# A nanobody against a bacterial nucleotidyl transferase domain protein

The starting design was a nanobody modelled against a bacterial polymerase nucleotidyl transferase domain-containing protein, touching it with all three CDR loops and part of the framework.

Target sequence: MDATQTTDDLVRQIVQLAHPVKVFLFGSAVRGAMTADSDIDLLVVMPDGTHRRHTAQRLYCEISNIKTAFDLVVATPSDLERHGADSSLIYQTVLKEGKLLYAV

Starting nanobody: QVQLQESGGGLVQPGGSLRLSCAASGFTDDPLIQSWVRQAPGEGREWVSYIRGMTGRKYYARSVKGRFTIARDNVKNTLYLLMDSLKSDDTAVYYCARLTYDDDTDELVLHWGQGTQVTVSS

The predicted pose of the binder on its target:
């Protein structure tokens, strides 16, 4: 089981189900530990106006055949503008250290 | 009304240990992220550690990895930071923060505590 293949499949399903603007990978600071612990953190950026919680719930319910545990944060471009410029907040960490996996 | 209250800071000698606590009250939803952030005098805020909401997986900044441990107690609704092998560079105000979707507005909201001072000095 390849962590890269699992991440790619997860992103593919998110794109098909929700049509995001961008998807970032974050939270994987320890190489190798990703494959051993098998957890995936994604920031899913949806268009402004999207219901964040409902979208996250739908994705958790409808994503299938992913054996690795994953966490999603659903945000909008406006969220990133509001929070992304302040200090060492999680959004700054994602934007500075995260990996862009998808963009329209 | 939601509230985060830090405690456990103080003065400690280099090499010493402290345990910080962050009691959460008034929250009705599960957090997306629970974190510790610190701010040294004259510096910007720096993330220290966080726990993911669904999986409980823990992450640490490179500067604290191996020395600090984040933990949570879902029964007490409390987040902890166990700090060992403290250095003068760890001197800062430590804040807990919680990221949530607001139940009413669906806004993505970052909640902050008031902070607790940690001073590492010989």
């Amino acid at each position: 089981m390849d962590a890269t293949q699992t991440t790619d499949d997860l992103v593919r399903q998110i794109v098909q189900l929700a049509h995001p603007v961008k998807v970032f990978l974050f939270g994987s600071a320890v190489r190798g530990a990703m494959t051993a612990d098998s957890d995936i953190d994604l920031l899913v950026v949806m268009p402004d106006g999207t219901h964040r919680r409902h979208t996250a719930q739908r994705l958790y319910c409808e994503i299938s055949n992913i054996k690795t545990a994953f966490d999603l944060v659903v945000a909008t471009p406006s969220d990133l503008e509001r929070h992304g410029a302040d200090s060492s907040l999680i959004y700054q960490t994602v934007l500075k250290e995260g990996k862009l996996l998808y963009a329209v | 009304q939601v509230q985060l209250q830090e405690s456990g800071g103080g003065l400690v000698q280099p090499g010493g240990s402290l345990r910080l606590s962050c009691a959460a009250s008034g929250f009705t939803d599960d957090p997306l992220i629970q974190s510790w952030v610190r701010q040294a005098p004259g510096e910007g805020r720096e993330w220290v550690s966080y726990i993911r909401g669904m999986t409980g997986r823990k992450y640490y900044a490179r500067s604290v990895k191996g020395r600090f441990t984040i933990a949570r107690d879902n029964v007490k609704n409390t987040l902890y930071l166990l700090m060992d092998s403290l250095k003068s560079d760890d001197t800062a105000v430590y804040y807990c923060a919680r990221l949530t979707y607001d139940d009413d507005t669906d806004e993505l909201v970052l909640h902050w505590g008031q902070g607790t001072q940690v001073t590492v000095s010989s």

CDR2 lay over an acidic patch formed by target Asp39, Asp41 and Asp71, while CDR3 met target His51, Arg52 and Arg53. CDR1 reached target Arg53, Val73 and Ile90, and framework tryptophans rested against target Leu89 and Thr93.

Residues are numbered sequentially along each chain, not by an antibody scheme, and belong to the nanobody unless marked as the target's. All structures and effects on binding were computed rather than measured.

## CDR3 and CDR2 at the charged patches

The first mutant, Tyr101Phe in CDR3, was predicted to weaken binding greatly. Tyr101 had lain against target Arg52, Arg53 and Val74 and hydrogen-bonded to the backbone of that valine. Phenylalanine keeps the ring but lacks the hydroxyl, and the mutant could not be placed reliably on the target, suggesting that this bond was an anchor.

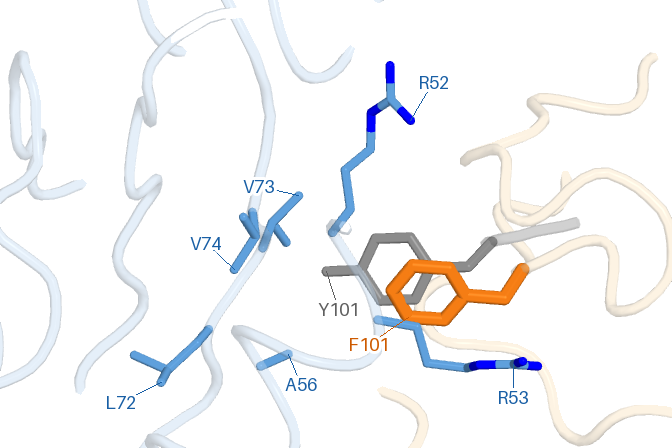
Tyr101Phe near target Arg52, Arg53 and Val74, with the old side chain in gray, the new one in orange and target residues in blue. Here and below, any dashes link polar atoms that lie close in one sampled model; some don't hold up in repeat predictions, and the text doesn't count them.

Combining Arg52Lys in CDR2 with Tyr101Phe was expected to reduce affinity sharply. The nanobody's Arg52 had formed salt bridges with target Asp41 and Asp71. No dependable pose emerged to show whether lysine could do the same, and since Tyr101Phe was damaging alone, the lysine's effect remained unknown.

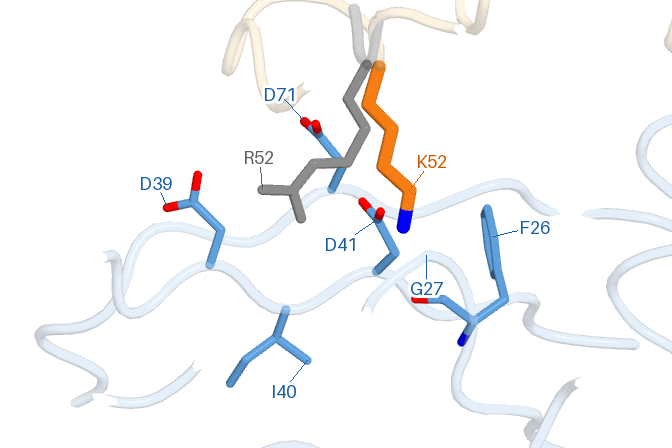
Arg52Lys near target Phe26, Asp41 and Asp71, with the mutant laid onto the earlier design's pose.

Asp106Gln in CDR3 was predicted to diminish binding severely. The aspartate had made a salt bridge with target Arg52 and hydrogen bonds to target His51 and the backbone of target Arg52 and Arg53. With glutamine, the binding geometry became uncertain. A short, negative side chain probably suited this helix start, where backbone NH groups are typically exposed, better than a longer, neutral one.

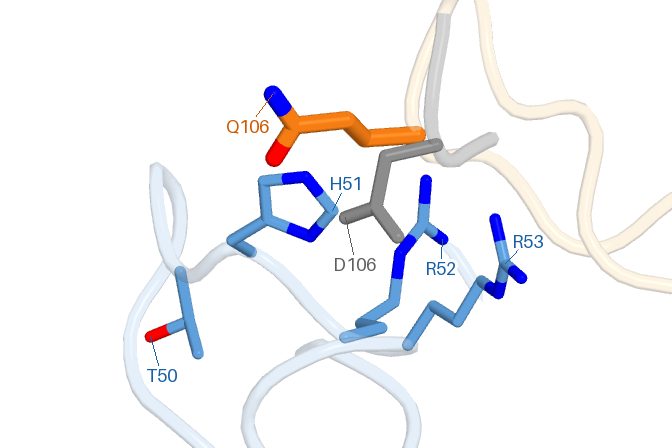
Asp106Gln beside target Thr50, His51, Arg52 and Arg53.

The CDR2 mutant Thr55Val was expected to be a weaker binder. Threonine had touched target Asp39 and Ala69 and hydrogen-bonded to target Asp71 through side chain and backbone. Valine held no lasting contact, although Leu110 gained one with target Ser88. As the two side chains are similar in size, the missing hydroxyl was the likely cause.

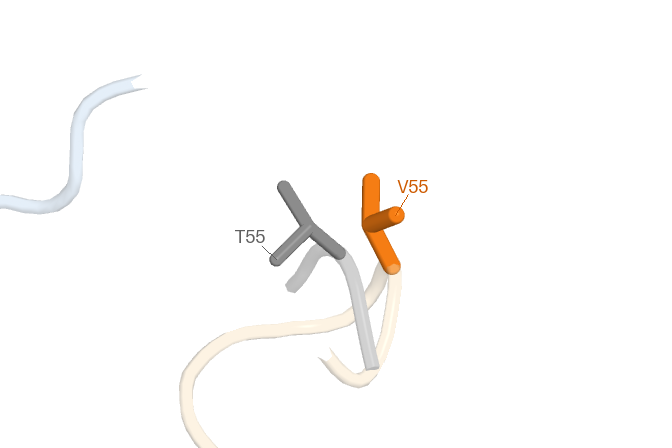
Thr55Val with the old binder laid onto the new pose, where no target residue is close enough to be drawn.

Together, Tyr101Val and Asp102Asn were predicted to weaken binding greatly. Valine offered neither tyrosine's ring nor its bond to target Val74, whereas Asp102 had only grazed target Arg53. The tyrosine was therefore the likelier loss, but the changes were not separated and the mutant had no reliable pose.

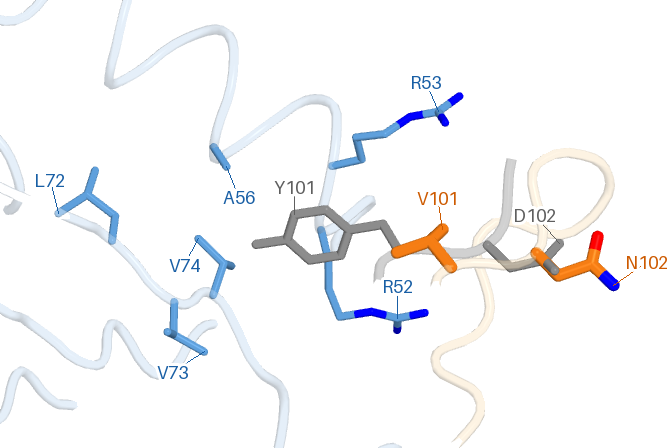
Tyr101Val and Asp102Asn with target Arg52, Arg53 and Val74.

Met54Arg in CDR2, paired with Thr100Gly in CDR3, was expected to enhance affinity. Like methionine, arginine lay against target Tyr60 and Asp71, though a backbone hydrogen bond to the latter was absent from this model, as was Ile33's contact with target Ile90. Position 100 had no persistent contact before or after. A positive charge may have suited the acidic surroundings, or glycine may have let CDR3 adjust, but the contacts did not settle this. The mutant replaced the starting design as the running best, carrying both changes forward.

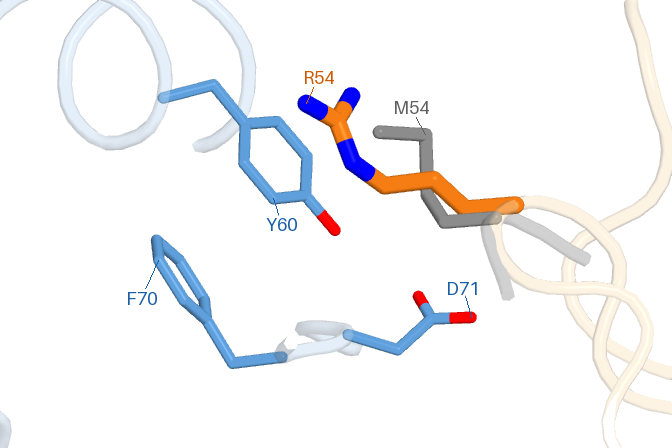
Met54Arg beside target Tyr60, Phe70 and Asp71.

## Around target Arg53

On this new background, Tyr101Phe with Thr105Ser was predicted to diminish binding sharply. Thr105 in CDR3 had only brushed target Arg52, while Tyr101 still bonded to the backbone of target Val74. The mutant lacked a trustworthy pose, which the missing tyrosine hydroxyl could explain by itself.

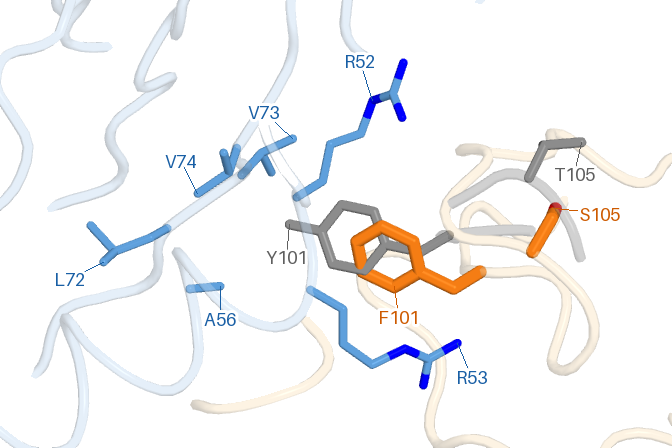
Tyr101Phe and Thr105Ser near target Arg52, Arg53 and Val74.

Asp29Ser in CDR1 was expected to leave affinity about the same. A salt bridge with target Arg53 gave way to a glancing contact, and Thr55 picked up contact with target Ala69. The bridge thus appeared dispensable, perhaps because Asp103 could pair with the same arginine. The running best kept Asp29.

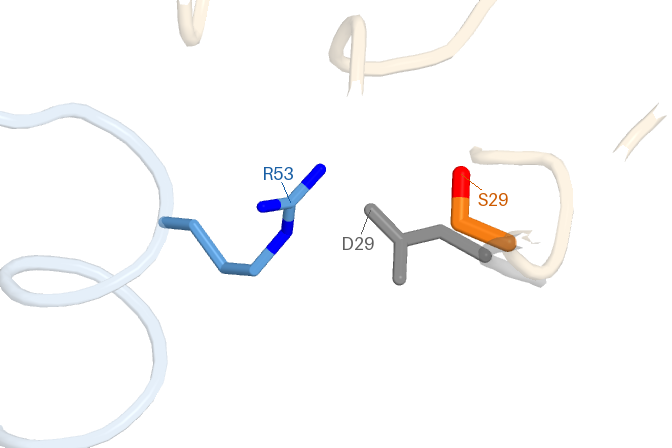
Asp29Ser beside target Arg53.

Tyr101Trp was expected to give a much weaker binder. Tyrosine's packing against target Arg52 and Arg53 was replaced by no convincing arrangement. The bulkier indole presumably could not reproduce the bond to target Val74, again suggesting that an aromatic ring was not enough.

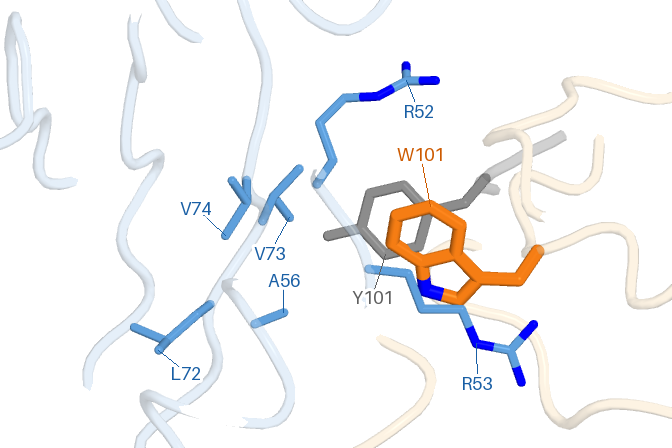
Tyr101Trp among target Arg52, Arg53, Ala56 and Val74.

## CDR3 beside target Ile90

Leu99Trp was predicted to weaken binding. In the running best, leucine touched target Ile90; tryptophan kept that contact and also reached target His83. The added contact did not explain the result, although the large ring may have strained the base of CDR3.

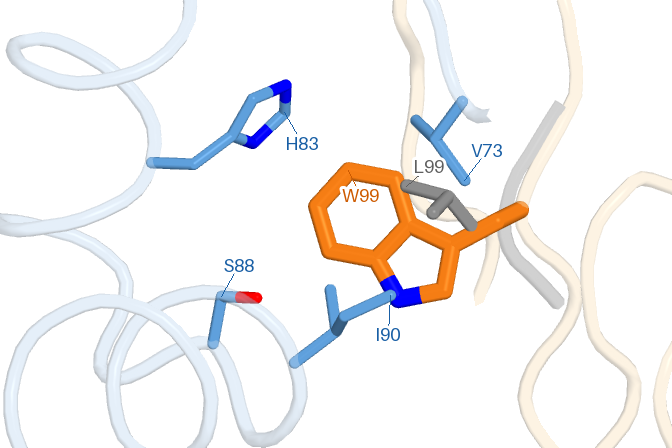
Leu99Trp near target Val73, His83, Ser88 and Ile90.

## CDR2 over the target's aspartates and Phe26

Arg52Leu with Tyr101Phe was expected to reduce affinity greatly. Leucine still touched target Asp41 and Asp71 but made no salt bridge, and phenylalanine stayed against target Arg52 and Arg53 without tyrosine's hydrogen bonds. The nanobody shifted, parting Leu108 from target Val73 and Leu110 from target Ser88. With Tyr101Phe present, leucine could not be judged separately.

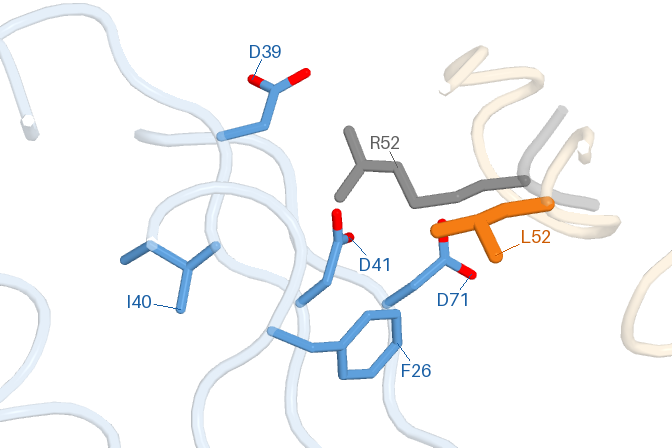
Arg52Leu near target Phe26, Asp41 and Asp71.

Arg57Thr was predicted to strengthen binding. Arginine had touched target Asp37 and formed a salt bridge with target Asp39. Threonine instead hydrogen-bonded to target Asp39, and nearby Thr55 gained packing against target Ala69 and Phe70. The shorter side chain may have let CDR2 settle more snugly while retaining a polar partner. This change joined the running best.

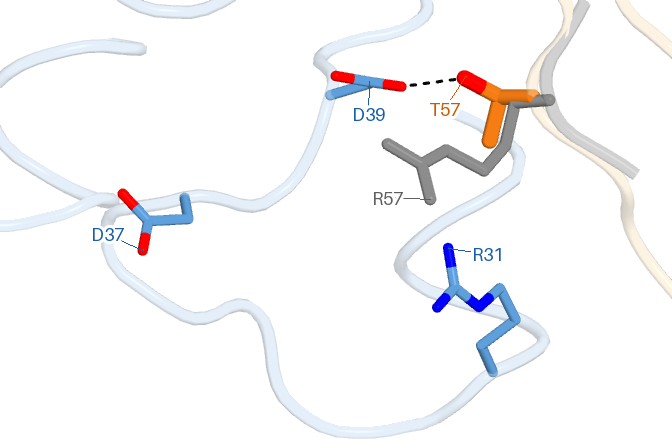
Arg57Thr with target Arg31, Asp37 and Asp39.

Arg52Trp was predicted to diminish binding. Tryptophan kept arginine's contacts with target Phe26, Asp41 and Asp71 and added target Leu42 and Val73, but gave up the salt bridges. CDR3 contacts also rearranged, with Leu108 losing a backbone hydrogen bond to target Arg82. The rigid ring may have been too bulky to fit without disturbing other parts of the interface.

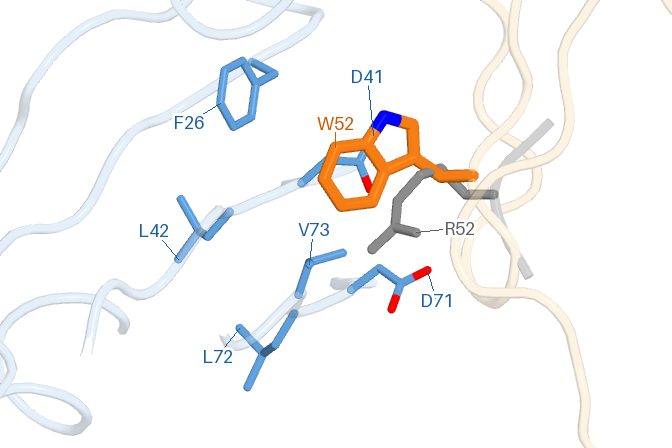
Arg52Trp among target Phe26, Asp41, Leu42, Asp71 and Val73.

Arg52Met was predicted to boost binding, and it was carried into the running best. Methionine also gave up the salt bridges while packing against target Phe26, Asp41 and Asp71, and Arg54 lost its packing against target Asp71. Lost charge alone was therefore unlikely to explain the tryptophan result. A slender, flexible side chain probably fitted beside the target's phenylalanine while avoiding the cost of stripping water from arginine.

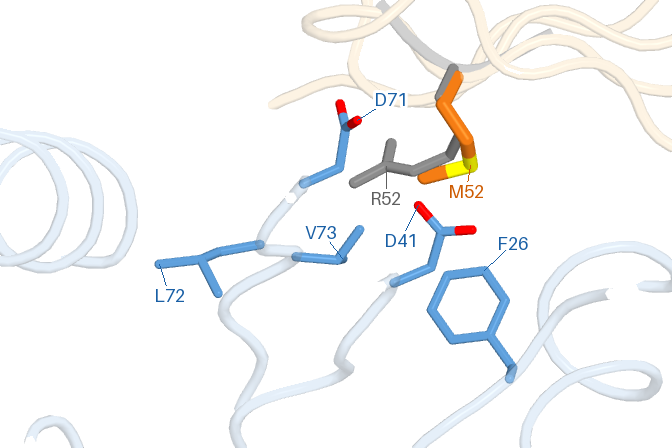
Arg52Met near target Phe26, Asp41 and Asp71.

## The surface around target Val73

The CDR3 mutant Leu108Lys was expected to be a far weaker binder. Leucine had rested on target Val73 and Asp79, with its backbone hydrogen-bonded to target His83. Lysine instead touched target Arg52 and Ala75 and bonded to target Tyr91 and the backbone of target Val74. Elsewhere, Arg45 gained a salt bridge with target Asp86, but Thr55 lost its side-chain bond to target Asp71. The new contacts apparently did not make up for those lost, or for placing a positive charge beside a target arginine.

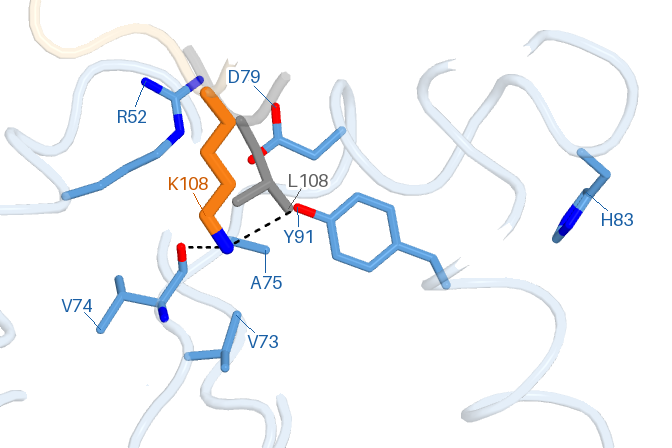
Leu108Lys with target Arg52, Val73, Val74, His83 and Tyr91.

Leu32Asp in CDR1 with Tyr50Asn in CDR2 was predicted to weaken binding severely. Aspartate remained against target Val73, putting a charge on a nonpolar surface. Asparagine gave up tyrosine's contact with target Phe26 and scarcely reached target Ile90, while Thr57 and Tyr59 also lost packing, despite some gains elsewhere. Either change could have been responsible, and neither was kept.

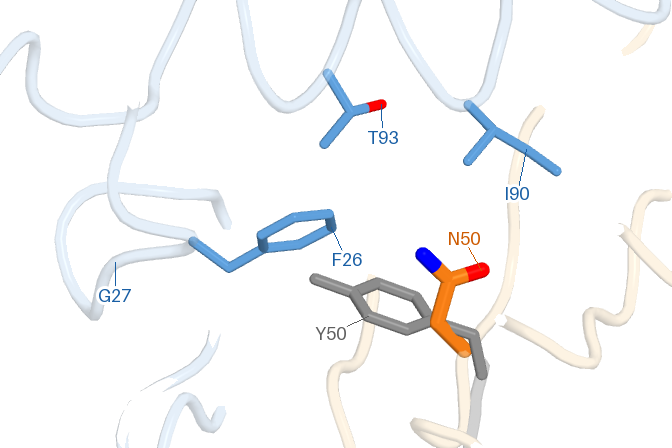
Tyr50Asn near target Phe26, Gly27, Ile90 and Thr93.

## The interface as a whole

The best design overall carried Arg52Met, Met54Arg, Arg57Thr and Thr100Gly, and was expected to be a much stronger binder than the start. In its confidently modelled interface, Arg54 lay against target Tyr60, bonded to the backbone of target Phe70, and showed the backbone bond to target Asp71 that methionine had originally made.

Final nanobody: QVQLQESGGGLVQPGGSLRLSCAASGFTDDPLIQSWVRQAPGEGREWVSYIMGRTGTKYYARSVKGRFTIARDNVKNTLYLLMDSLKSDDTAVYYCARLGYDDDTDELVLHWGQGTQVTVSS

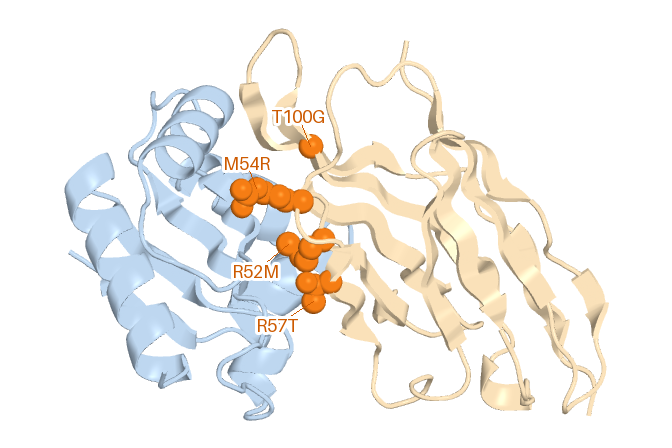
The final complex, with the target in pale blue, the nanobody in pale orange and side chains that differ from the start as orange spheres.

The predictions favored a binder held by precise polar contacts: tyrosine at 101 for the backbone of target Val74, aspartate at 106 for target His51 through Arg53, and threonine at 55 for target Asp71. Over the acidic patch, they preferred flexible methionine at 52 and small, polar threonine at 57 to salt-bridging arginines. Arginine at 54 and glycine at 100 were supported only as a pair. Keeping leucine at 99 and 108 was favored, as was keeping Leu32 and Tyr50 together for nonpolar packing, whereas position 29 tolerated serine.

The predictions argued against removing the hydroxyl at 55 or 101, putting glutamine at 106 or lysine at 108, and introducing tryptophan at 52, 99 or 101. On this target, fit and well-placed hydrogen bonds appeared to matter more than added bulk or opposite charge alone.